Q: The target is a bacterial Ig-like domain-containing protein from Streptomyces.

Target sequence: MATPTITLVTVSPQPASSGQSVTLTATVIPLGVGTPTGDVTFVVTGGPTLTGTLSGGTTSVTVPSLSVGAHAVLANYNGDANFSPSTGANVILVVQSATTTSVSSAPDPSTLGASVTFTATVTPVAPGTGVPTGTVTFIIGASGGGAFVQPLSGGVATLSLNTLGVGTHPVVALYNGDTGFLPSSGTDTQTVNAAA

Starting minibinder: DIKLKLEKEIYVDIEKLLNDDEEVKKEVIKFIRDFVGDDVNEEKAEKIIEVYKKAIKENPFGLIMVEFSGGKYLMMEKEGDKAKISLFKEEQ

Here is the predicted structure of the unmutated complex.
């Protein structure tokens, strides 16, 4: 006659930022003498099914990054010869990561008619990880500027212009966000000198 | 493949359960033991309650499921400010 058990599952970190992996820990508590052995099967909605083997009545598995939202978790202890199966449940909450956007330009200063390249770099704020995707809108003020939408590749967007008039141009890079990463913006200036 | 039939369920106040209200504890212990019989004495039933109080504090579902001999199952889950305690038996 197998001894009943109760399975608890904990989640860390909770909540997780987009890009973070999550540790699931199952604890199998016997309603009697002894230490449960065997396996726990973790089922994660929108994620993997993973198996851990008990040691001292506990086991842990690592879930790679999940999409933003709520993910249900079941921990199914499969029992052993002396201990009955049991099931625990929890949730993984995943939130969007904040970002920072920096923008620079080169050459600065430039000469009228020369090509200027603007570079925007979008990075997650810890504990968020991964590479932001989507687009950056470059807003270049004053004569010869405008608004230009460029794609991110590897967290970087670029824009080249040879149209800027003489003077100082305010620059804004606006990251438009994606499903895992919040929008952000950065500023810079570009100076164009008259031709010699 | 295995179907479970709900045999009985009750609702008890979670705050009273967490605060070890004597009448609520006695009600839950009796509810479990009447169904499960000899597999669960009073001490084991109190252990189930103790573990469930930890589950309520550690996750938003506050859910445990326990299998006993004879195809009998206990489920305890959080539903608002109540603990729903359900007893199931395997359909043959």
């Amino acid at each position: 006659m197998a001894t009943p058990t109760i399975t608890l599952v904990t989640v860390s970190p909770q909540p997780a930022s987009s890009g973070q992996s999550v540790t699931l820990t199952a604890t199998v508590i016997p309603l009697g003498v002894g230490t449960p052995t065997g396996d726990v099967t973790f089922v994660v909605t929108g994620g993997p099914t993973l198996t851990g083997t008990l040691s001292g009545g506990t086991t842990s598995v690592t879930v790679p990054s999940l999409s933003v939202g709520a993910h249900a978790v079941l921990a199914n202890y499969n029992g052993d010869a002396n201990f009955s199966p049991s099931t625990g449940a929890n949730v993984i909450l995943v939130v969007q990561s904040a970002t920072t956007t920096s923008v620079s330009s080169a050459p600065d200063p430039s000469t009228l008619g020369a090509s200027v390249t603007f570079t925007a770099t979008v990075t997650p704020v810890a504990p968020g990880t991964g590479v932001p995707t989507g687009t950056v809108t470059f807003i270049i003020g004053a004569s010869g500027g405008g608004a230009f939408v460029q794609p991110l590749s590897g967290g970087v967007a670029t824009l080249s212009l040879n149209t800027l008039g003489v003077g100082t141009h305010p620059v804004v890079a606006l990251y438009n966000g994606d499903t895992g990463f919040l929008p952000s913006s950065g500023t810079d200036t570009q100076t164009v000198n008259a031709a010699a | 493949d295995i179907k479970l039939k709900l045999e009985k369920e009750i609702y008890v106040d979670i705050e009273k359960l967490l605060n070890d209200d004597e009448e609520v504890k006695k009600e839950v212990i009796k509810f479990i033991r009447d169904f499960v019989g000899d597999d669960v004495n009073e001490e084991k039933a109190e252990k189930i309650i103790e573990v469930y109080k930890k589950a309520i504090k550690e996750n938003p579902f506050g859910l445990i499921m326990v299998e006993f001999s004879g195809g009998k199952y206990l489920m305890m889950e959080k539903e608002g400010d109540k603990a729903k305690i359900s007893l199931f038996k395997e359909e043959q």

A: All structures and binding changes here come from computed predictions of each variant's interface, not from measurements.

Q: What does K47V do in the binder's third helix?

A: It is predicted to be deleterious. Valine rests against target Leu31 as lysine did, so the local contacts don't explain the result. Farther away, binder Glu58 gains target Thr10, while binder Pro60 and Phe61 lose some packing along target Ala89 to Val91.

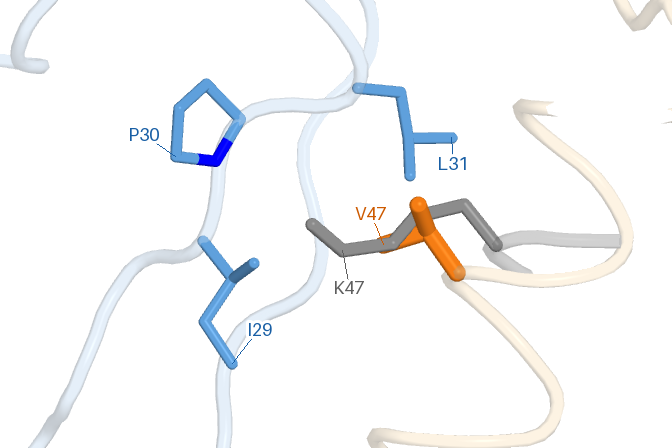
K47V beside target Ile29, Pro30 and Leu31, with the old side chain gray, the new one orange and target residues blue. Only one of the repeated predictions is pictured each time, with dashes for its possible hydrogen bonds; the text follows the consensus of the predictions, so the two can differ.

Q: How about I64M with E67L, in the binder's second strand?

A: This mutant is also predicted to be deleterious. Met64 keeps isoleucine's contact with target Ile6, but Leu67 only grazes target Pro4 and Pro85, whereas glutamate packed against Pro85. Either replacement could be responsible.

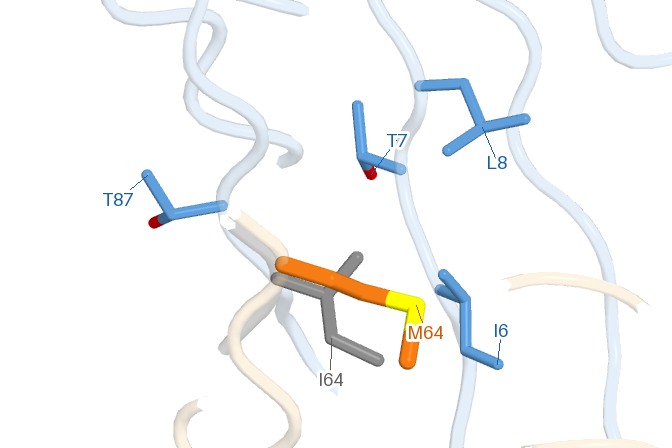
I64M with target Ile6, Thr7, Leu8 and Thr87.

Q: And E67I alone?

A: The predicted effect is deleterious, so the starting design remains the baseline. Isoleucine merely brushes the same two prolines, and binder Phe61 loses target Ala89. This spot seems to offer a hydrophobic side chain little to bury itself against.

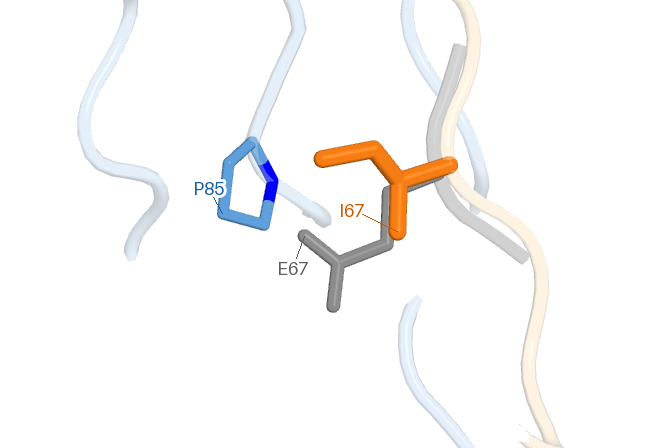
E67I next to target Pro85.

Q: What about L63F and V66I in that strand?

A: Together they are predicted to be beneficial, and both enter the baseline. Leu63 met only target Ala89, while the broader phenylalanine lies across Thr87, Gly88 and Ala89. Ile66 keeps valine's contact with target Ile6. Fuller packing may help, though neither replacement can be credited alone.

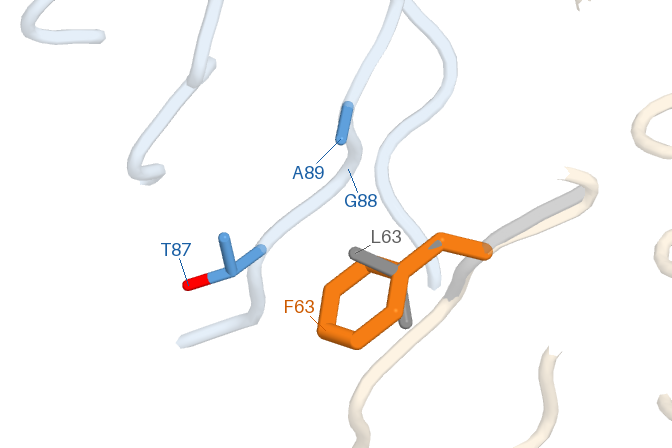
L63F with target Thr87, Gly88 and Ala89.

Q: What happens with I48Q in the third helix plus F63T?

A: They are predicted to be strongly deleterious. Binder Ile48 lay against target Ile6 and Leu31, and Phe63 against the target strand, but this mutant cannot be placed reliably. Making two hydrophobic contact residues more polar is a plausible cause.

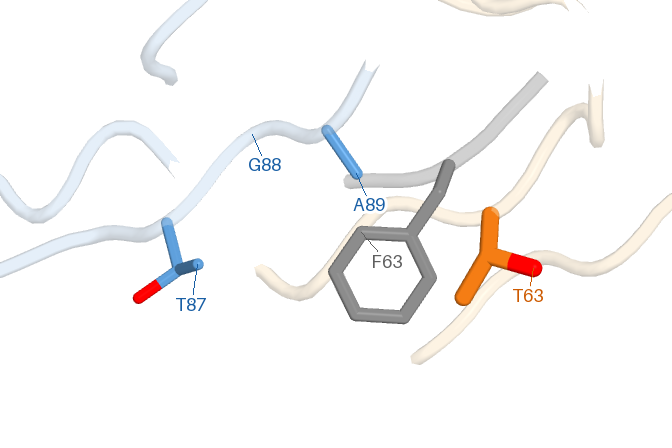
F63T, laid onto the baseline's pose, with target Thr87, Gly88 and Ala89.

Q: And N59H with F61Q, in the loop before the binder's second strand?

A: Again the prediction is strongly deleterious, with no dependable bound arrangement. In the baseline, Asn59 hydrogen-bonds to the backbone of target Ala89, and Phe61 covers target Ala72, Ala89 and Asn90. Disturbing both at once may unseat the loop.

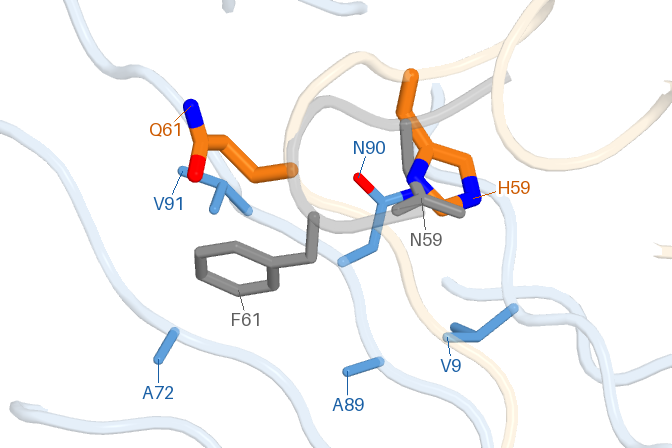
N59H and F61Q with target Val9, Ala72, Ala89, Asn90 and Val91.

Q: How do the strand replacements M65S and I66K fare?

A: They are expected to be strongly deleterious, and the binder's placement becomes uncertain. Met65 paired with target Thr87 through its backbone, which serine could in principle also do. Lysine, however, puts a charge where Ile66 met hydrophobic target Ile6, making it the likelier culprit, though an unproven one.

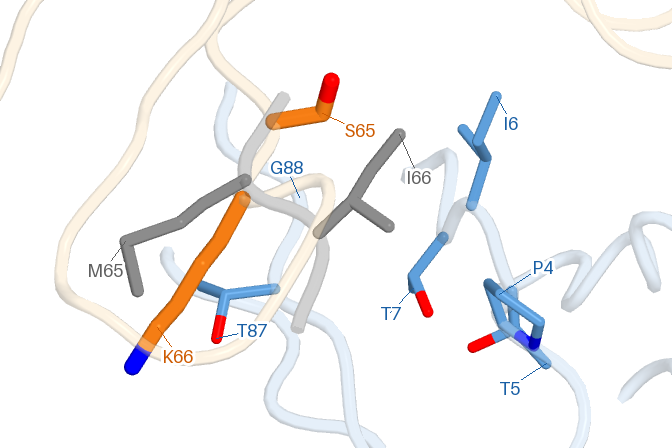
M65S and I66K with target Pro4, Thr5, Ile6, Thr7, Thr87 and Gly88.

Q: What does G62Q do in the binder's loop?

A: It is predicted to be beneficial and joins the baseline. Glycine had no consistent contact, whereas glutamine lies against target Leu8 and hydrogen-bonds to the backbones of Val9 and Ala89. Bridging two target strands probably accounts for the gain.

The surroundings shift too. Binder Ala55 reaches target Leu8, binder Phe63 reaches target Leu74, and binder Asn59 moves its hydrogen bond from target Ala89 to Asn90, while binder Pro60 and Phe61 give up some packing.

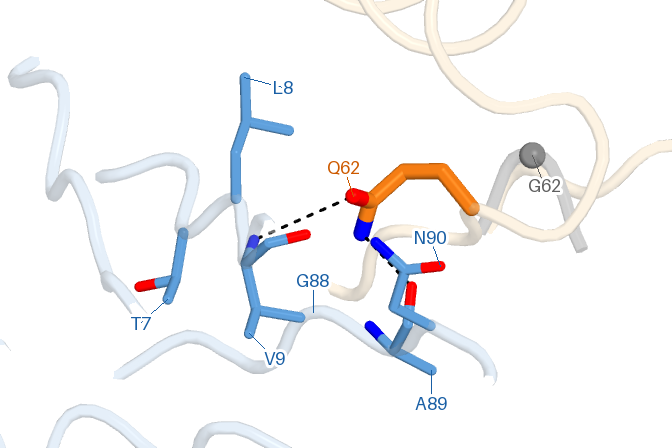
G62Q with target Thr7, Leu8, Val9, Gly88, Ala89 and Asn90.

Q: What about I48V with F63Y?

A: The pair is predicted to be deleterious. Val48 still meets target Ile6 and Leu31. Tyr63 retains the packing and backbone hydrogen bond that Phe63 now has with target Ala89, but loses Leu74. The added hydroxyl or the smaller helix side chain could be at fault.

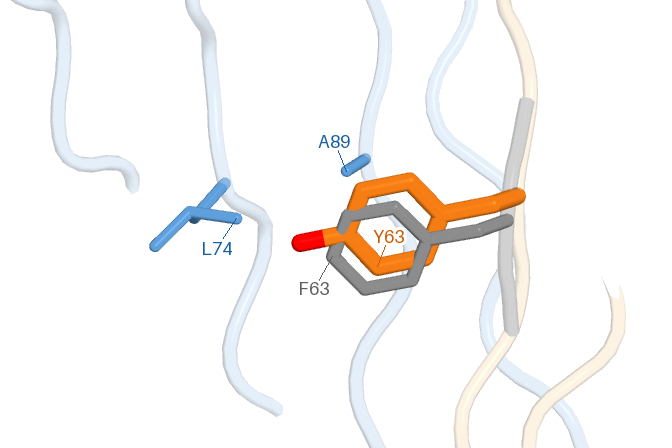
F63Y with target Leu74 and Ala89.

Q: And I48A with F68H, farther along the binder's strand?

A: A strongly deleterious effect is predicted, without a trustworthy bound structure. Ile48 covered target Ile6 and Leu31, and Phe68 sat against target Pro4. A short alanine and a more polar ring probably sacrifice hydrophobic packing at both sites.

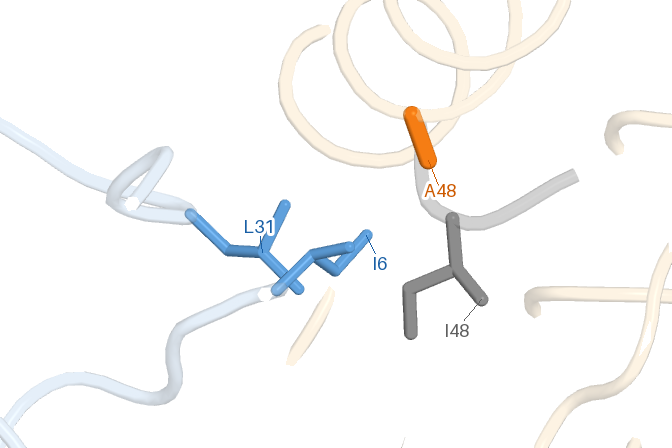
I48A with target Ile6 and Leu31.

Q: What if the third helix takes I48E and V51A?

A: That is predicted to be strongly deleterious too, and the new contacts cannot be assigned. Binder Ile48 and Val51 together covered target Ile6, Leu8, Ile29 and Leu31. A carboxylate and a lone methyl group seem poor partners for so oily a patch.

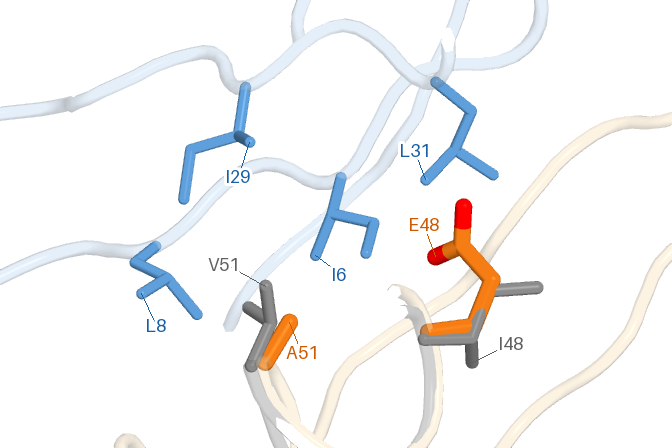
V51A and I48E, laid onto the baseline's pose, with target Ile6, Leu8, Ile29 and Leu31.

Q: How about G70K, in the loop after the binder's second strand?

A: It is computed to be strongly deleterious. Glycine had no lasting contact, lysine only skims target Met1, and binder Glu67 loses its packing against target Pro85. These changes hardly explain so large an effect; perhaps the turn needs glycine's backbone freedom.

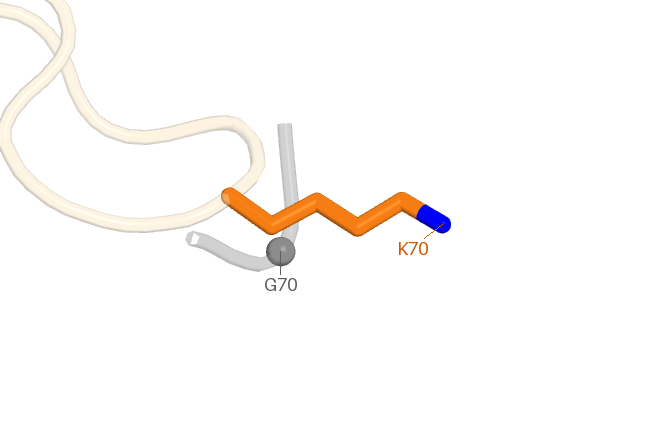
G70K, with no target residue close enough to be drawn.

Q: What do F63V and E67H do together?

A: They are predicted to be beneficial, and both are carried forward. Val63 keeps the backbone bond and packing with target Ala89 but gives up Leu74. His67 lightly touches target Pro4, Ser84 and Pro85, in place of glutamate's firmer contact with Pro85. Binder Phe61 gains target Leu93, while binder Asn59 loses its bond to target Asn90. The contacts don't clearly explain the gain, but position 63 evidently can do without a ring.

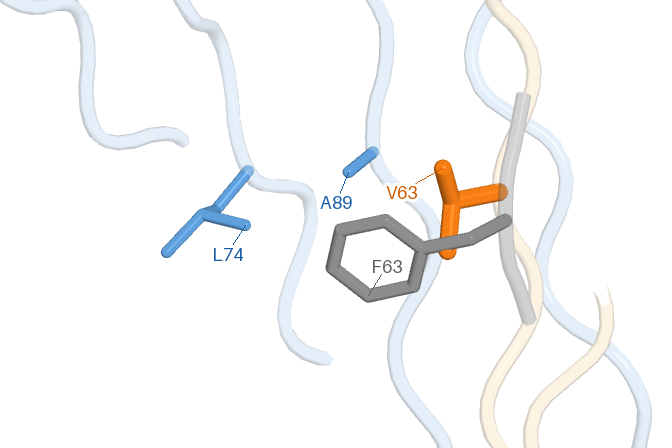
F63V with target Leu74 and Ala89.

Q: And I2V near the binder's N terminus, with K44D in the third helix?

A: This mutant is predicted to be neutral, so the baseline stands. Neither residue at position 2 engages the target consistently, and Asp44, like lysine, only grazes target Leu31. Such peripheral contact may be why reversing the charge is tolerated.

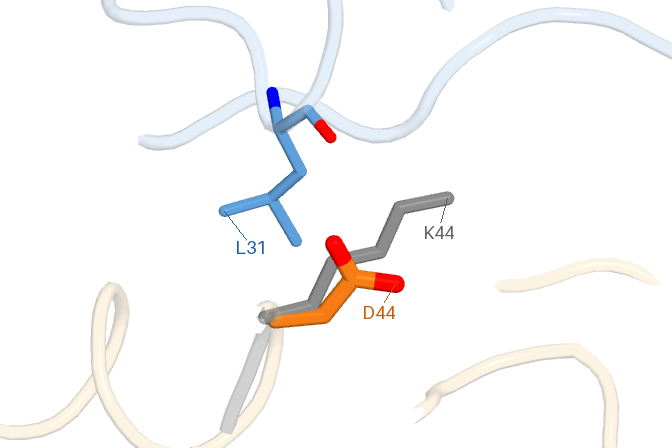
K44D near target Leu31.

Q: What about V51A with I64V?

A: The prediction is strongly deleterious. Ala51 keeps target Ile6 but loses Leu8 and Ile29. Where Ile64 packed against target Ile6, valine makes only glancing contacts, and binder Ser69 also loses target Met1. Shortening both side chains probably leaves the hydrophobic center underfilled.

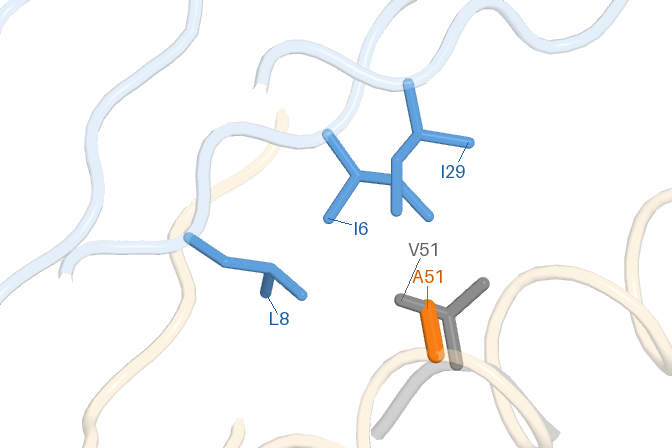
V51A with target Ile6, Leu8 and Ile29.

Q: And K44D with V51I?

A: These are expected to be neutral and are not kept. Asp44 again just brushes target Leu31, while Ile51 meets target Ile6, Leu8 and Ile29 as valine does. The extra carbon apparently fits without adding anything useful.

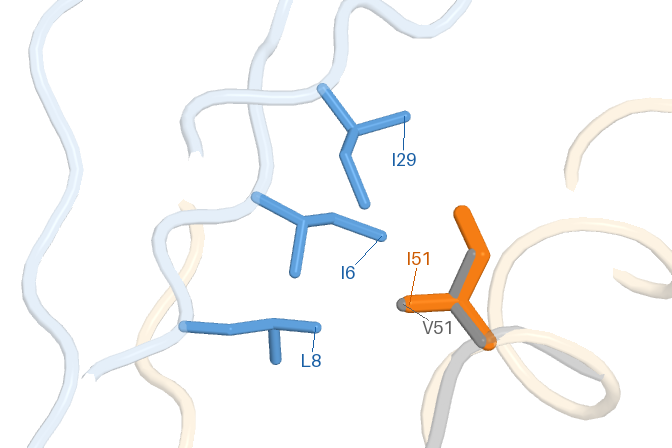
V51I with target Ile6, Leu8 and Ile29.

Q: What does I48F do alone?

A: It is predicted to be strongly deleterious. In this baseline Ile48 rests on target Leu31; phenylalanine meets target Ile6 instead, and binder Ser69 loses target Met1. The bulky ring may shift how the binder sits, suggesting that shape matters here as well as hydrophobicity.

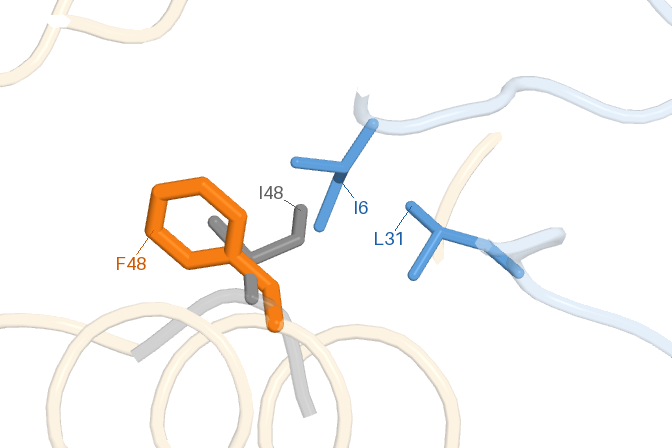
I48F with target Ile6 and Leu31.

Q: How about F35E in the binder's second helix, with F61N?

A: The pair is predicted to be neutral, leaving the baseline unchanged. Position 35 has no regular target contact either way. Asn61 keeps phenylalanine's contact with target Val91 and loses Leu93, so the ring appears dispensable in this setting.

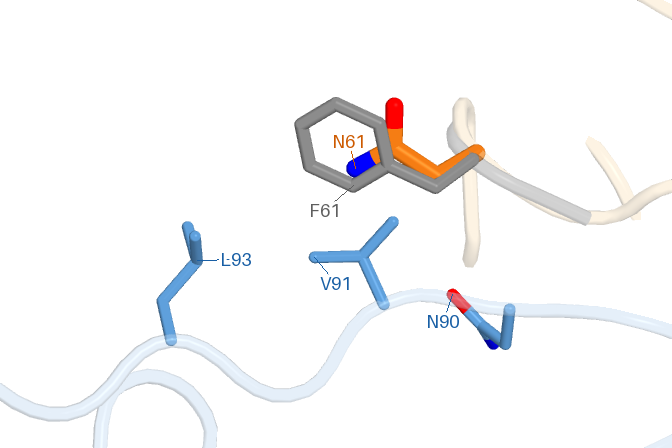
F61N with target Asn90, Val91 and Leu93.

Q: Which design is best overall?

A: The one carrying G62Q, L63V, V66I and E67H relative to the start. Its predicted binding is far better than the starting design's, and its interface is modelled with confidence.

Final sequence: DIKLKLEKEIYVDIEKLLNDDEEVKKEVIKFIRDFVGDDVNEEKAEKIIEVYKKAIKENPFQVIMIHFSGGKYLMMEKEGDKAKISLFKEEQ

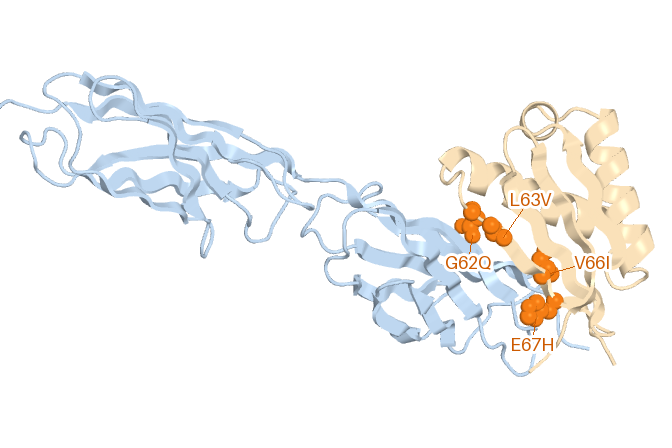
The final complex, with the target pale blue, the binder pale orange and side chains that differ from the start as orange spheres.

Q: What does this target want from a binder?

A: The predictions favor closely fitted aliphatic side chains over target Ile6, Leu8, Ile29 and Leu31: isoleucine at binder positions 48, 64 and 66, and valine or isoleucine at 51. They also favor hydrogen bonds to the target's backbone, with binder Val63 and Met65 pairing with target Ala89 and Thr87, and binder Gln62 bridging target Val9 and Ala89. That glutamine is the only gain traced to a single replacement.

At the edges, the favored design keeps binder Lys47 by target Pro30 and Leu31, and binder Phe68 on target Pro4. Binder position 67 seems to prefer a polar residue, while 44 and 61 show some tolerance.

The predictions argue against valine at binder position 47, phenylalanine at 48, isoleucine at 67 and lysine in place of Gly70. Shrinking the central hydrophobic side chains, or making them polar or charged, also looks costly, although that evidence comes from paired replacements.